Minibinder variants against an ESX-1 secretion-associated protein

The surface covered by the binder lay mostly along the helices of a bacterial ESX-1 secretion-associated protein, and also took in a stretch near its N-terminus and a few loop residues. The binder was an 83-residue minibinder with three helices. All structures and binding outcomes described here were computed, not measured.

Target sequence: MAEHITVNPAQLSALSRSYQQISTRIDGLSTIVAAAPGSAELTSALPGSRIVPAASTTCGKWSESLLAACTNIDVIAQAADALAVSALAHEHDQSAALEKLSWSR

Starting binder sequence: PLLDEDEFRAKLEAFLKAADDSDDEEEREFARQFEDMLEKSLSELRDLKESMKSFVDDFIANSDDLSPAEKEFFKNIEKIIDS

Co-folded model of the target and the binder:
């Protein structure tokens, strides 16, 4: 019996790699954001300022949000890889791969 | 959602309003430089989200026989990107 493939595994793997690259870029952005208000030069220039601590808190929360986005994108990439593997091995198991994605709730 | 842009924008606007009310010119200038950096990071994030969406659109356009389940999978990805 011929193996049945209902999805293009090579294209799914390419999508996964592209999303991993985007996740890496967002991780780099989170690092830049986290470091921006905490420079020793800015803290020294504005001693006792309430603005510098507030900026640091805002950037910290933004950086945390960017890292959460990285996690979600990595889950999407992993799901695309799992679907690519499933397409090579299974004729009709795309529903099971989709159910492994907690992000789609 | 992938990012809570509305919550972030609300906190940023509250911060900028407090800084704009400051009598200290150096504090106001710091807040402007800080706003410029954050708005640049938001702009880069939008560009990355558009790239993610473009990859999905290109995949759908170039794929031959997408099942209804496969189409639903990619539509859910786009929904998360837009959230």
């Amino acid at each position: 019996m011929a193996e049945h493939i209902t999805v293009n595994p090579a294209q799914l793997s390419a999508l996964s790699r592209s999303y991993q690259q985007i996740s890496t870029r967002i991780d780099g952005l989170s690092t830049i954001v986290a470091a921006a208000p905490g420079s020793a030069e800015l803290t020294s220039a504005l001693p006792g300022s309430r603005i510098v601590p507030a900026a640091s808190t805002t950037c910290g929360k933004w950086s945390e949000s960017l890292l959460a986005a990285c996690t979600n994108i990595d889950v999407i990439a992993q799901a695309a890889d799992a679907l690519a593997v499933s397409a090579l091995a299974h004729e009709h198991d795309q529903s099971a791969a989709l159910e492994k994605l907690s992000w789609s709730r | 959602p992938l990012l809570d842009e509305d919550e972030f924008r609300a906190k940023l606007e509250a911060f900028l309003k407090a800084a704009d009310d400051s009598d200290d010119e150096e504090e106001r200038e710091f807040a402007r430089q800080f706003e410029d950096m954050l708005e640049k990071s938001l702009s880069e994030l939008r560009d990355l989200k558009e790239s993610m969406k473009s990859f999905v659109d290109d995949f759908i356009a170039n794929s031959d026989d997408l099942s209804p389940a496969e189409k639903e999978f990619f539509k859910n990805i786009e929904k998360i990107i837009d959230s």

Each variant was made by mutating the running best, initially the starting design, and was then compared with it.

1. L3Y and E44K. The predicted grip of this variant on the target loosened. The mutations put an aromatic ring in the binder's opening loop and reversed a charge on helix 2. Neither the start nor the variant could be placed reliably on the target, so no contacts were available to explain the loss. The start remained the running best.

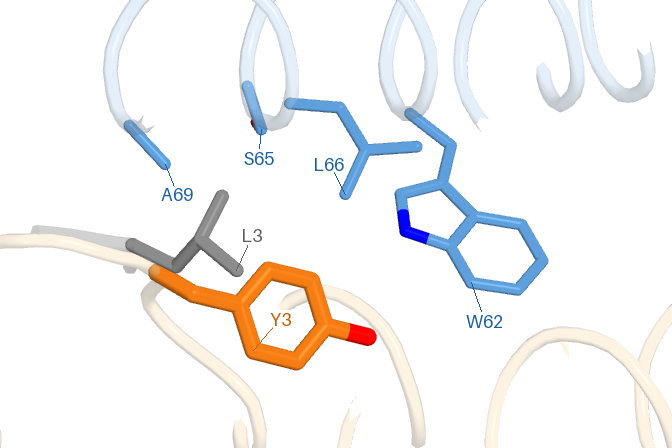
L3Y near target W62, S65, L66 and A69, with the old side chain in gray, the new one in orange and target residues in blue. In every panel, a dashed line is a polar contact in that particular model; the discussion ignores those that don't recur across predictions.

2. F59D. There was reason to expect that this mutation made binding neither stronger nor weaker. It replaced a large hydrophobic ring on helix 2 with a small acid, but the binder's placement stayed uncertain, so the result said little about what the position needed. It was not kept.

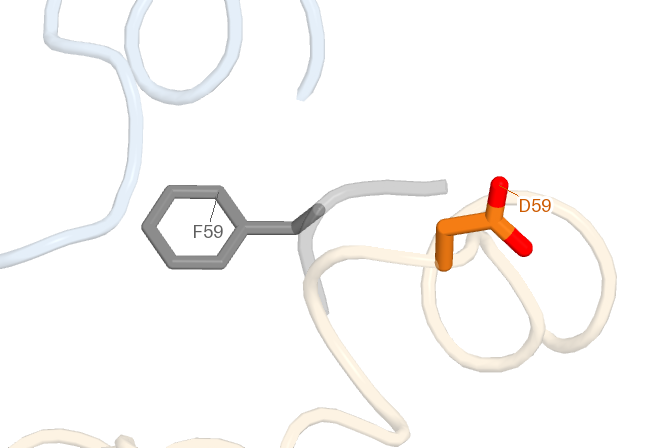
F59D, with the old binder laid onto the new pose and no target residue close enough to draw.

3. P1S and F73M. Against the target, this form was predicted to perform on a par with the running best. A polar first residue and a more flexible side chain on helix 3 still left the binder without a well-defined binding mode. Both were set aside.

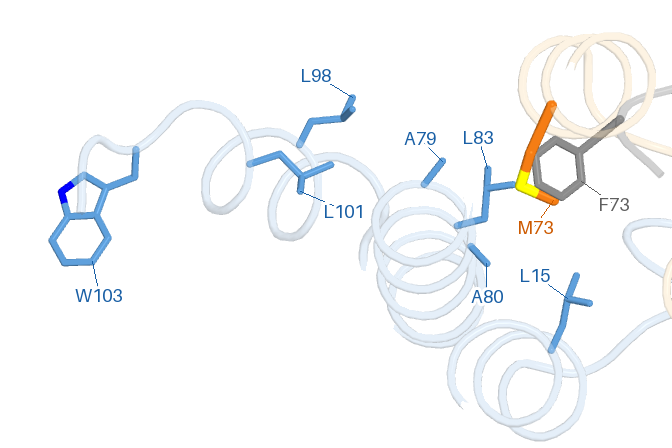
F73M near target L15, A79, A80, L83 and L98.

4. M37F. The prediction flagged a possible affinity gain. The binder now took up a definable position, with F37 on helix 2 resting against target I32, V33 and A36. A rigid ring probably covered this aliphatic patch better than a flexible methionine, although there were no reliable earlier contacts for comparison. This variant became the running best.

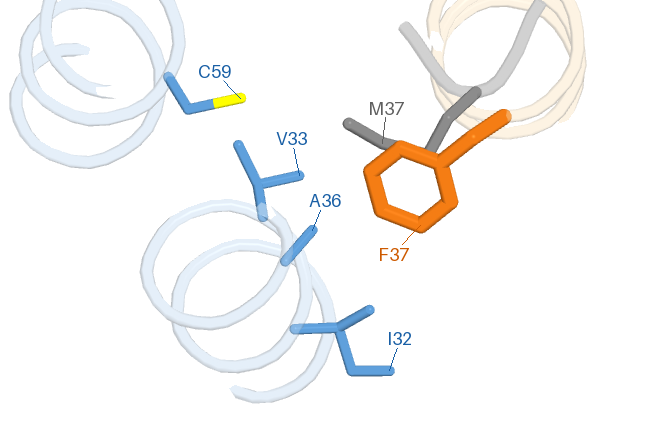
M37F near target I32, V33, A36 and C59.

5. K11Y and S51E. The modelled grip on the target tightened greatly. On helix 1, K11 had made no consistent contact, whereas Y11 lay against target K61 and W62 and hydrogen-bonded to target S65. The change also removed a positive charge near a target lysine. On helix 2, S51 had only grazed target I22, whereas E51 formed a salt bridge with target R25. Elsewhere, binder L3 reached target I26 and A69, and binder E7 gained a hydrogen bond to target S65. Either mutation could have driven the gain, and both were carried forward.

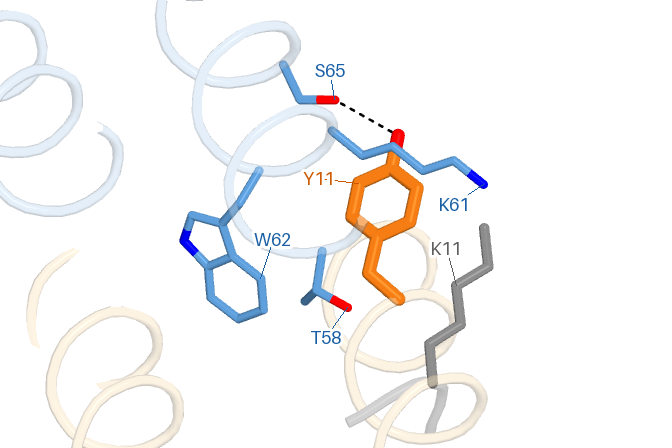
K11Y near target T58, K61, W62 and S65.

6. F59I. Binding was expected to be about as strong as before. F59 had covered target V7, Q11 and L12, while the smaller I59 met target L15 instead, so one hydrophobic contact may have substituted for another. Binder S41 and L45 gained packing, and the contacts recently acquired by binder L3 and E7 disappeared. The running best kept F59.

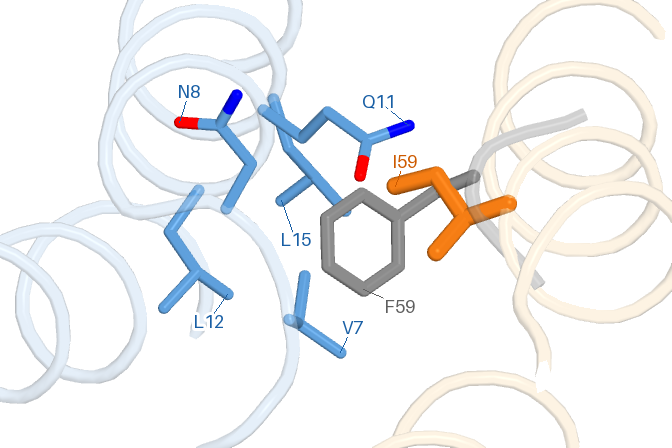
F59I near target V7, Q11, L12 and L15.

7. Y11W and L42K. This form was computed to perform far worse than the running best. W11 still touched target K61 but lost the tyrosine's contacts with target W62 and S65. K42 lay against target W62, as L42 had, and the binder's opening loop shifted its contacts. The larger ring may have fitted poorly, or the lysine's charge may have been costly beside a hydrophobic surface, but the two effects could not be separated. Neither mutation was kept.

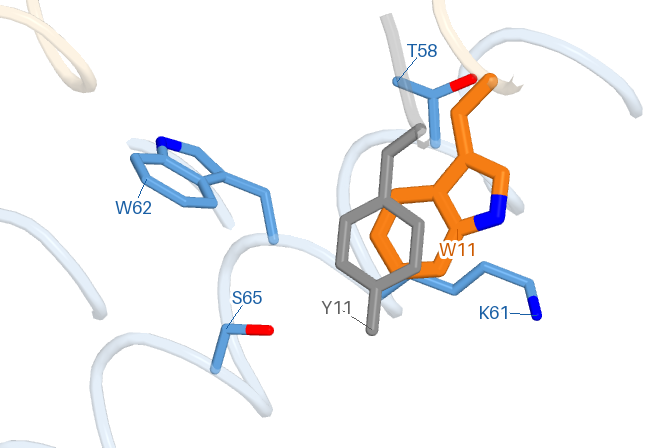
Y11W near target T58, K61, W62 and S65.

8. E70Y. A possible affinity loss was flagged in the model. E70 on helix 3 had hydrogen-bonded to target T6 and rested on target V7. Y70 kept the V7 contact, reached target L12 and L83, and hydrogen-bonded to target Q94 in place of T6. Binder L3 and F8 lost some packing. The ring's wider reach apparently did not make up for the acid's hold on the target's N-terminal stretch, and E70 stayed.

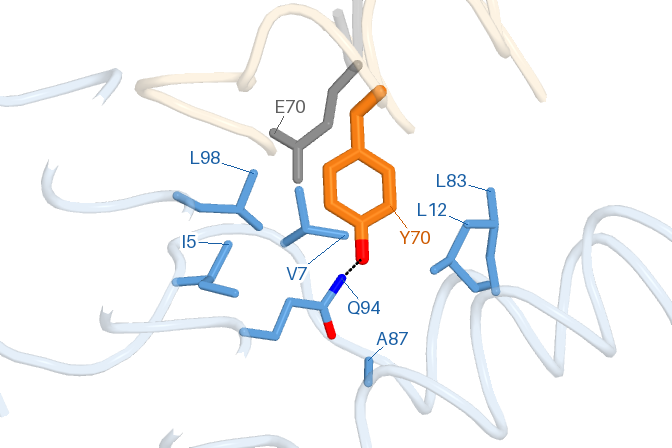
E70Y near target I5, V7, L12, L83 and Q94.

9. L12W and F34Y. The predicted grip loosened sharply. Binder position 12 stayed marginal, brushing target T58 instead of W62. F34 had sat against target A55, T58 and C59; Y34 lost T58, reached target L42 and hydrogen-bonded to the backbone of target P37. That bond may not have repaid the cost of burying a hydroxyl, though the bulky tryptophan could equally have disturbed helix 1. Both mutations were dropped.

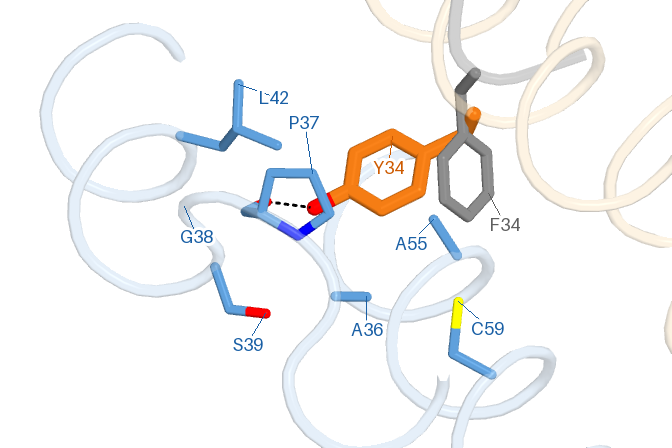
F34Y near target P37, L42, A55 and C59.

10. Y11W and F73V. There was reason to expect that this pair made binding weaker. W11 again retained only target K61. F73 had lain on target A79 and L83, but the shorter valine made no lasting contact. Binder S41 also lost its hold on target W62. Tryptophan at position 11 had now appeared in two poorer variants, but never alone, so its share of the blame was uncertain. The running best was unchanged.

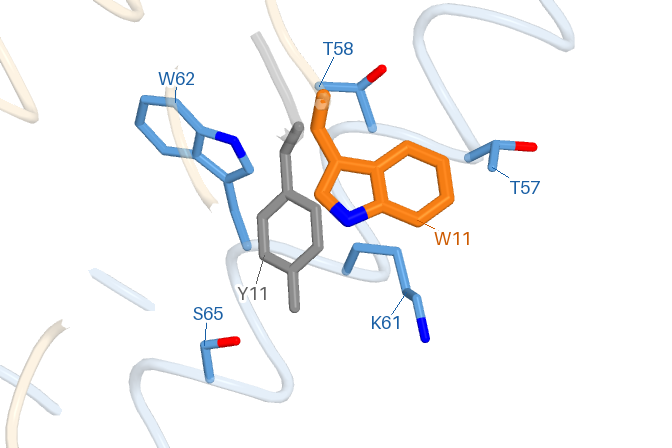
Y11W near target T57, T58, K61, W62 and S65.

11. E44D. Against the target, this form was predicted to perform far worse than the running best. Both acids only skimmed target L29, so the local contacts did not explain the loss. Farther away, binder Y11 lost target W62 and S65, and binder L3 lost target I26. Aspartate favors helices less than glutamate does, and it may have unsettled helix 2. E44 was retained.

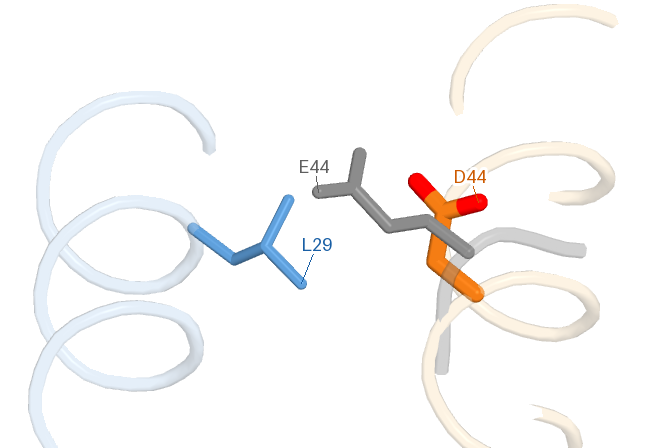
E44D near target L29.

12. F8L and F59I. The prediction flagged these as possibly neutral for affinity. F8 on helix 1 had spanned target W62, S65 and L66. L8 kept only W62, adding a backbone hydrogen bond to it, and I59 again moved to target L15. Both positions seemed to tolerate a smaller hydrophobic side chain, even though binder Y11 slipped off target W62. Neither mutation was adopted.

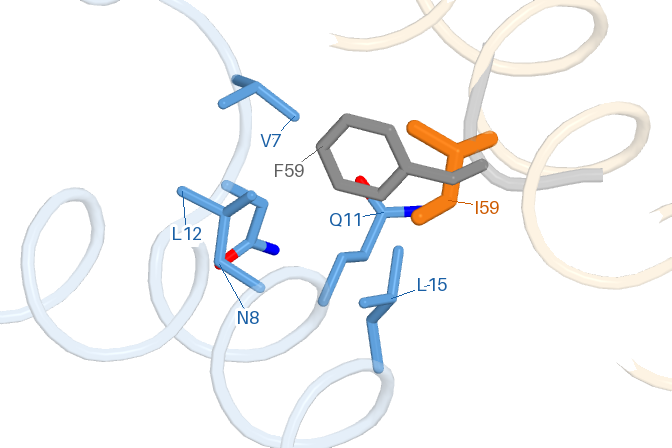
F59I near target V7, N8, Q11, L12 and L15.

13. L66Q. The computed grip on the target loosened greatly. Binder L66, in the loop before helix 3, had made only glancing contact with target T6 and V7, and Q66 still brushed T6. That small change did not account for the outcome. Binder Y11 lost its bond to target S65, and binder S41 its packing against target W62, suggesting that the leucine may have helped hold the binder's own shape. It stayed in the running best.

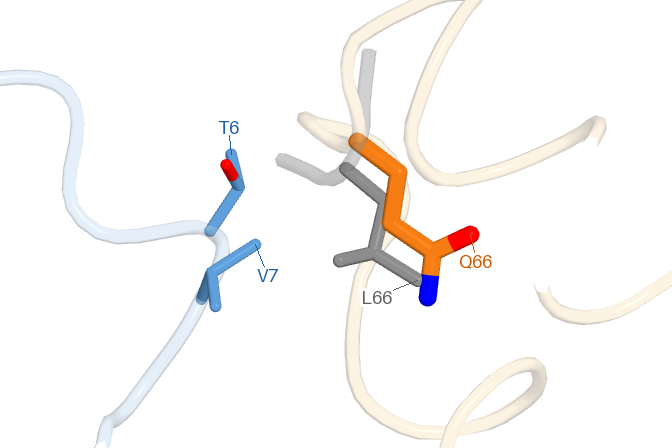
L66Q near target T6 and V7.

14. L2I. This mutation was expected to make binding neither stronger nor weaker. In the opening loop, L2 had touched target A69 and I73, while I2 touched target N72 and I73. A side chain of the same size and hydrophobic character appeared to serve equally well there. The running best kept L2.

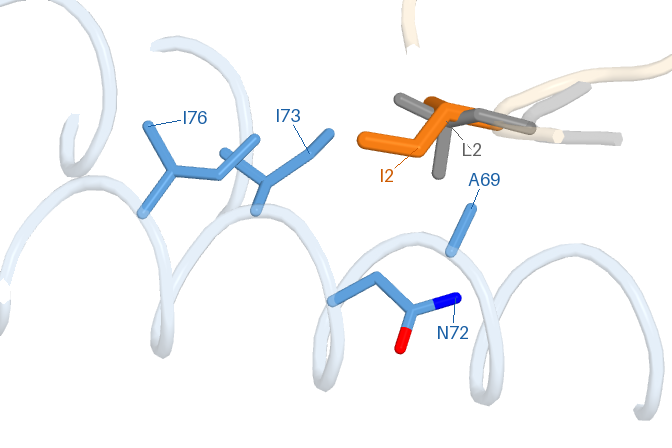
L2I near target A69, N72, I73 and I76.

15. F8W and F34M. In the model, this form performed far worse than the running best. W8 stayed on target W62 and L66 but lost target S65. M34 left target A55, T58 and C59 altogether and touched only target P37. Vacating that patch was a plausible cause, although extra bulk at binder position 8 could also have contributed. Both mutations were discarded.

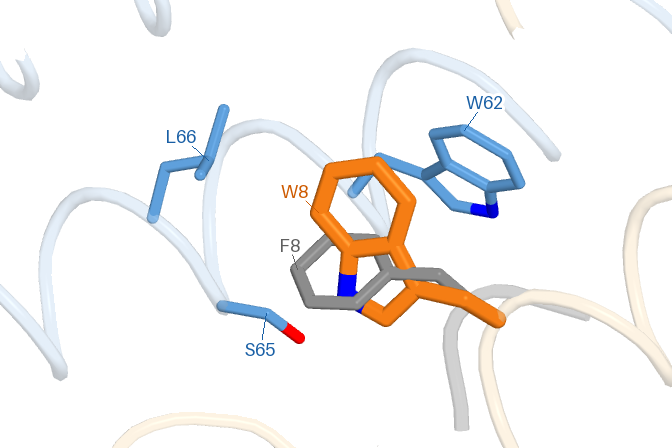
F8W near target W62, S65 and L66.

16. S41I and L45M. The computation flagged a possible affinity gain. On helix 2, S41 had touched and hydrogen-bonded to target W62; I41 gave up the bond, kept the contact and added target V33. L45 had contacted target L29 and L66, while M45 contacted target W62 and L66. Binder F34 also reached target P37, and binder F55 reached target L15. Fuller hydrophobic enclosure of target W62 may have outweighed the losses, which included the bond from binder Y11 to target S65. Neither mutation was tested alone, and both were carried forward.

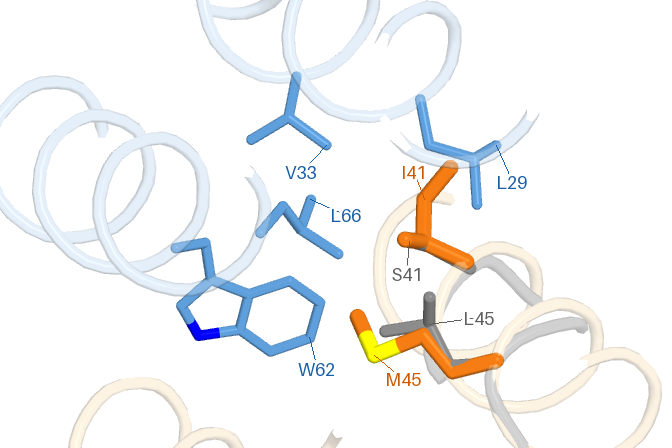
S41I and L45M near target L29, V33, W62 and L66.

Variant 16 was the best design overall, carrying K11Y, M37F, S41I, L45M and S51E. It was predicted to bind far better than the start, and its interface was modelled with confidence.

Final binder sequence: PLLDEDEFRAYLEAFLKAADDSDDEEEREFARQFEDFLEKILSEMRDLKEEMKSFVDDFIANSDDLSPAEKEFFKNIEKIIDS

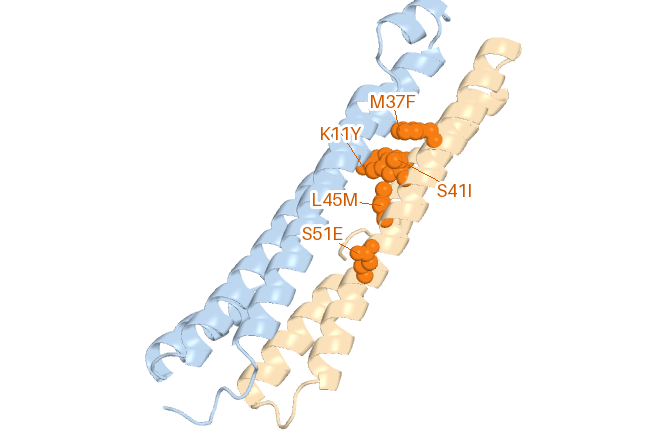
The whole final complex, with the target in pale blue, the binder in pale orange and the side chains that differ from the start as orange spheres.

The predictions favored a long hydrophobic binder face gathered around target W62, which was surrounded by binder F8, Y11, L38, I41, L42 and M45. Beside this cluster, phenylalanines covered small or aliphatic target residues: binder F37 lay on target I32, V33 and A36, and binder F15, F30 and F34 converged on target A55. M37F was the only gain traced to a single mutation. Farther along, binder M52, F55 and I77 met target Y19, while binder F59 and F73 covered the patches around target L12 and L83, respectively.

The favored polar contacts came from glutamates, with binder E51 facing target R25 and binder E70 bonding to target T6. Tyrosine was favored at binder position 11, although it arrived together with E51. Its contact with either target W62 or S65 could be spared, but every variant that lost both fared worse. Binder positions 2, 8 and 59 tolerated the aliphatic replacements tried.

The predictions argued against aspartate at binder position 44, glutamine at 66 and tyrosine at 70. Less certainly, because these came in pairs, they argued against tryptophan at 8, 11 or 12, tyrosine or methionine at 34, lysine at 42 and valine at 73. Added contacts did not guarantee better predicted binding, and residues that hardly met the target were not necessarily safe to change.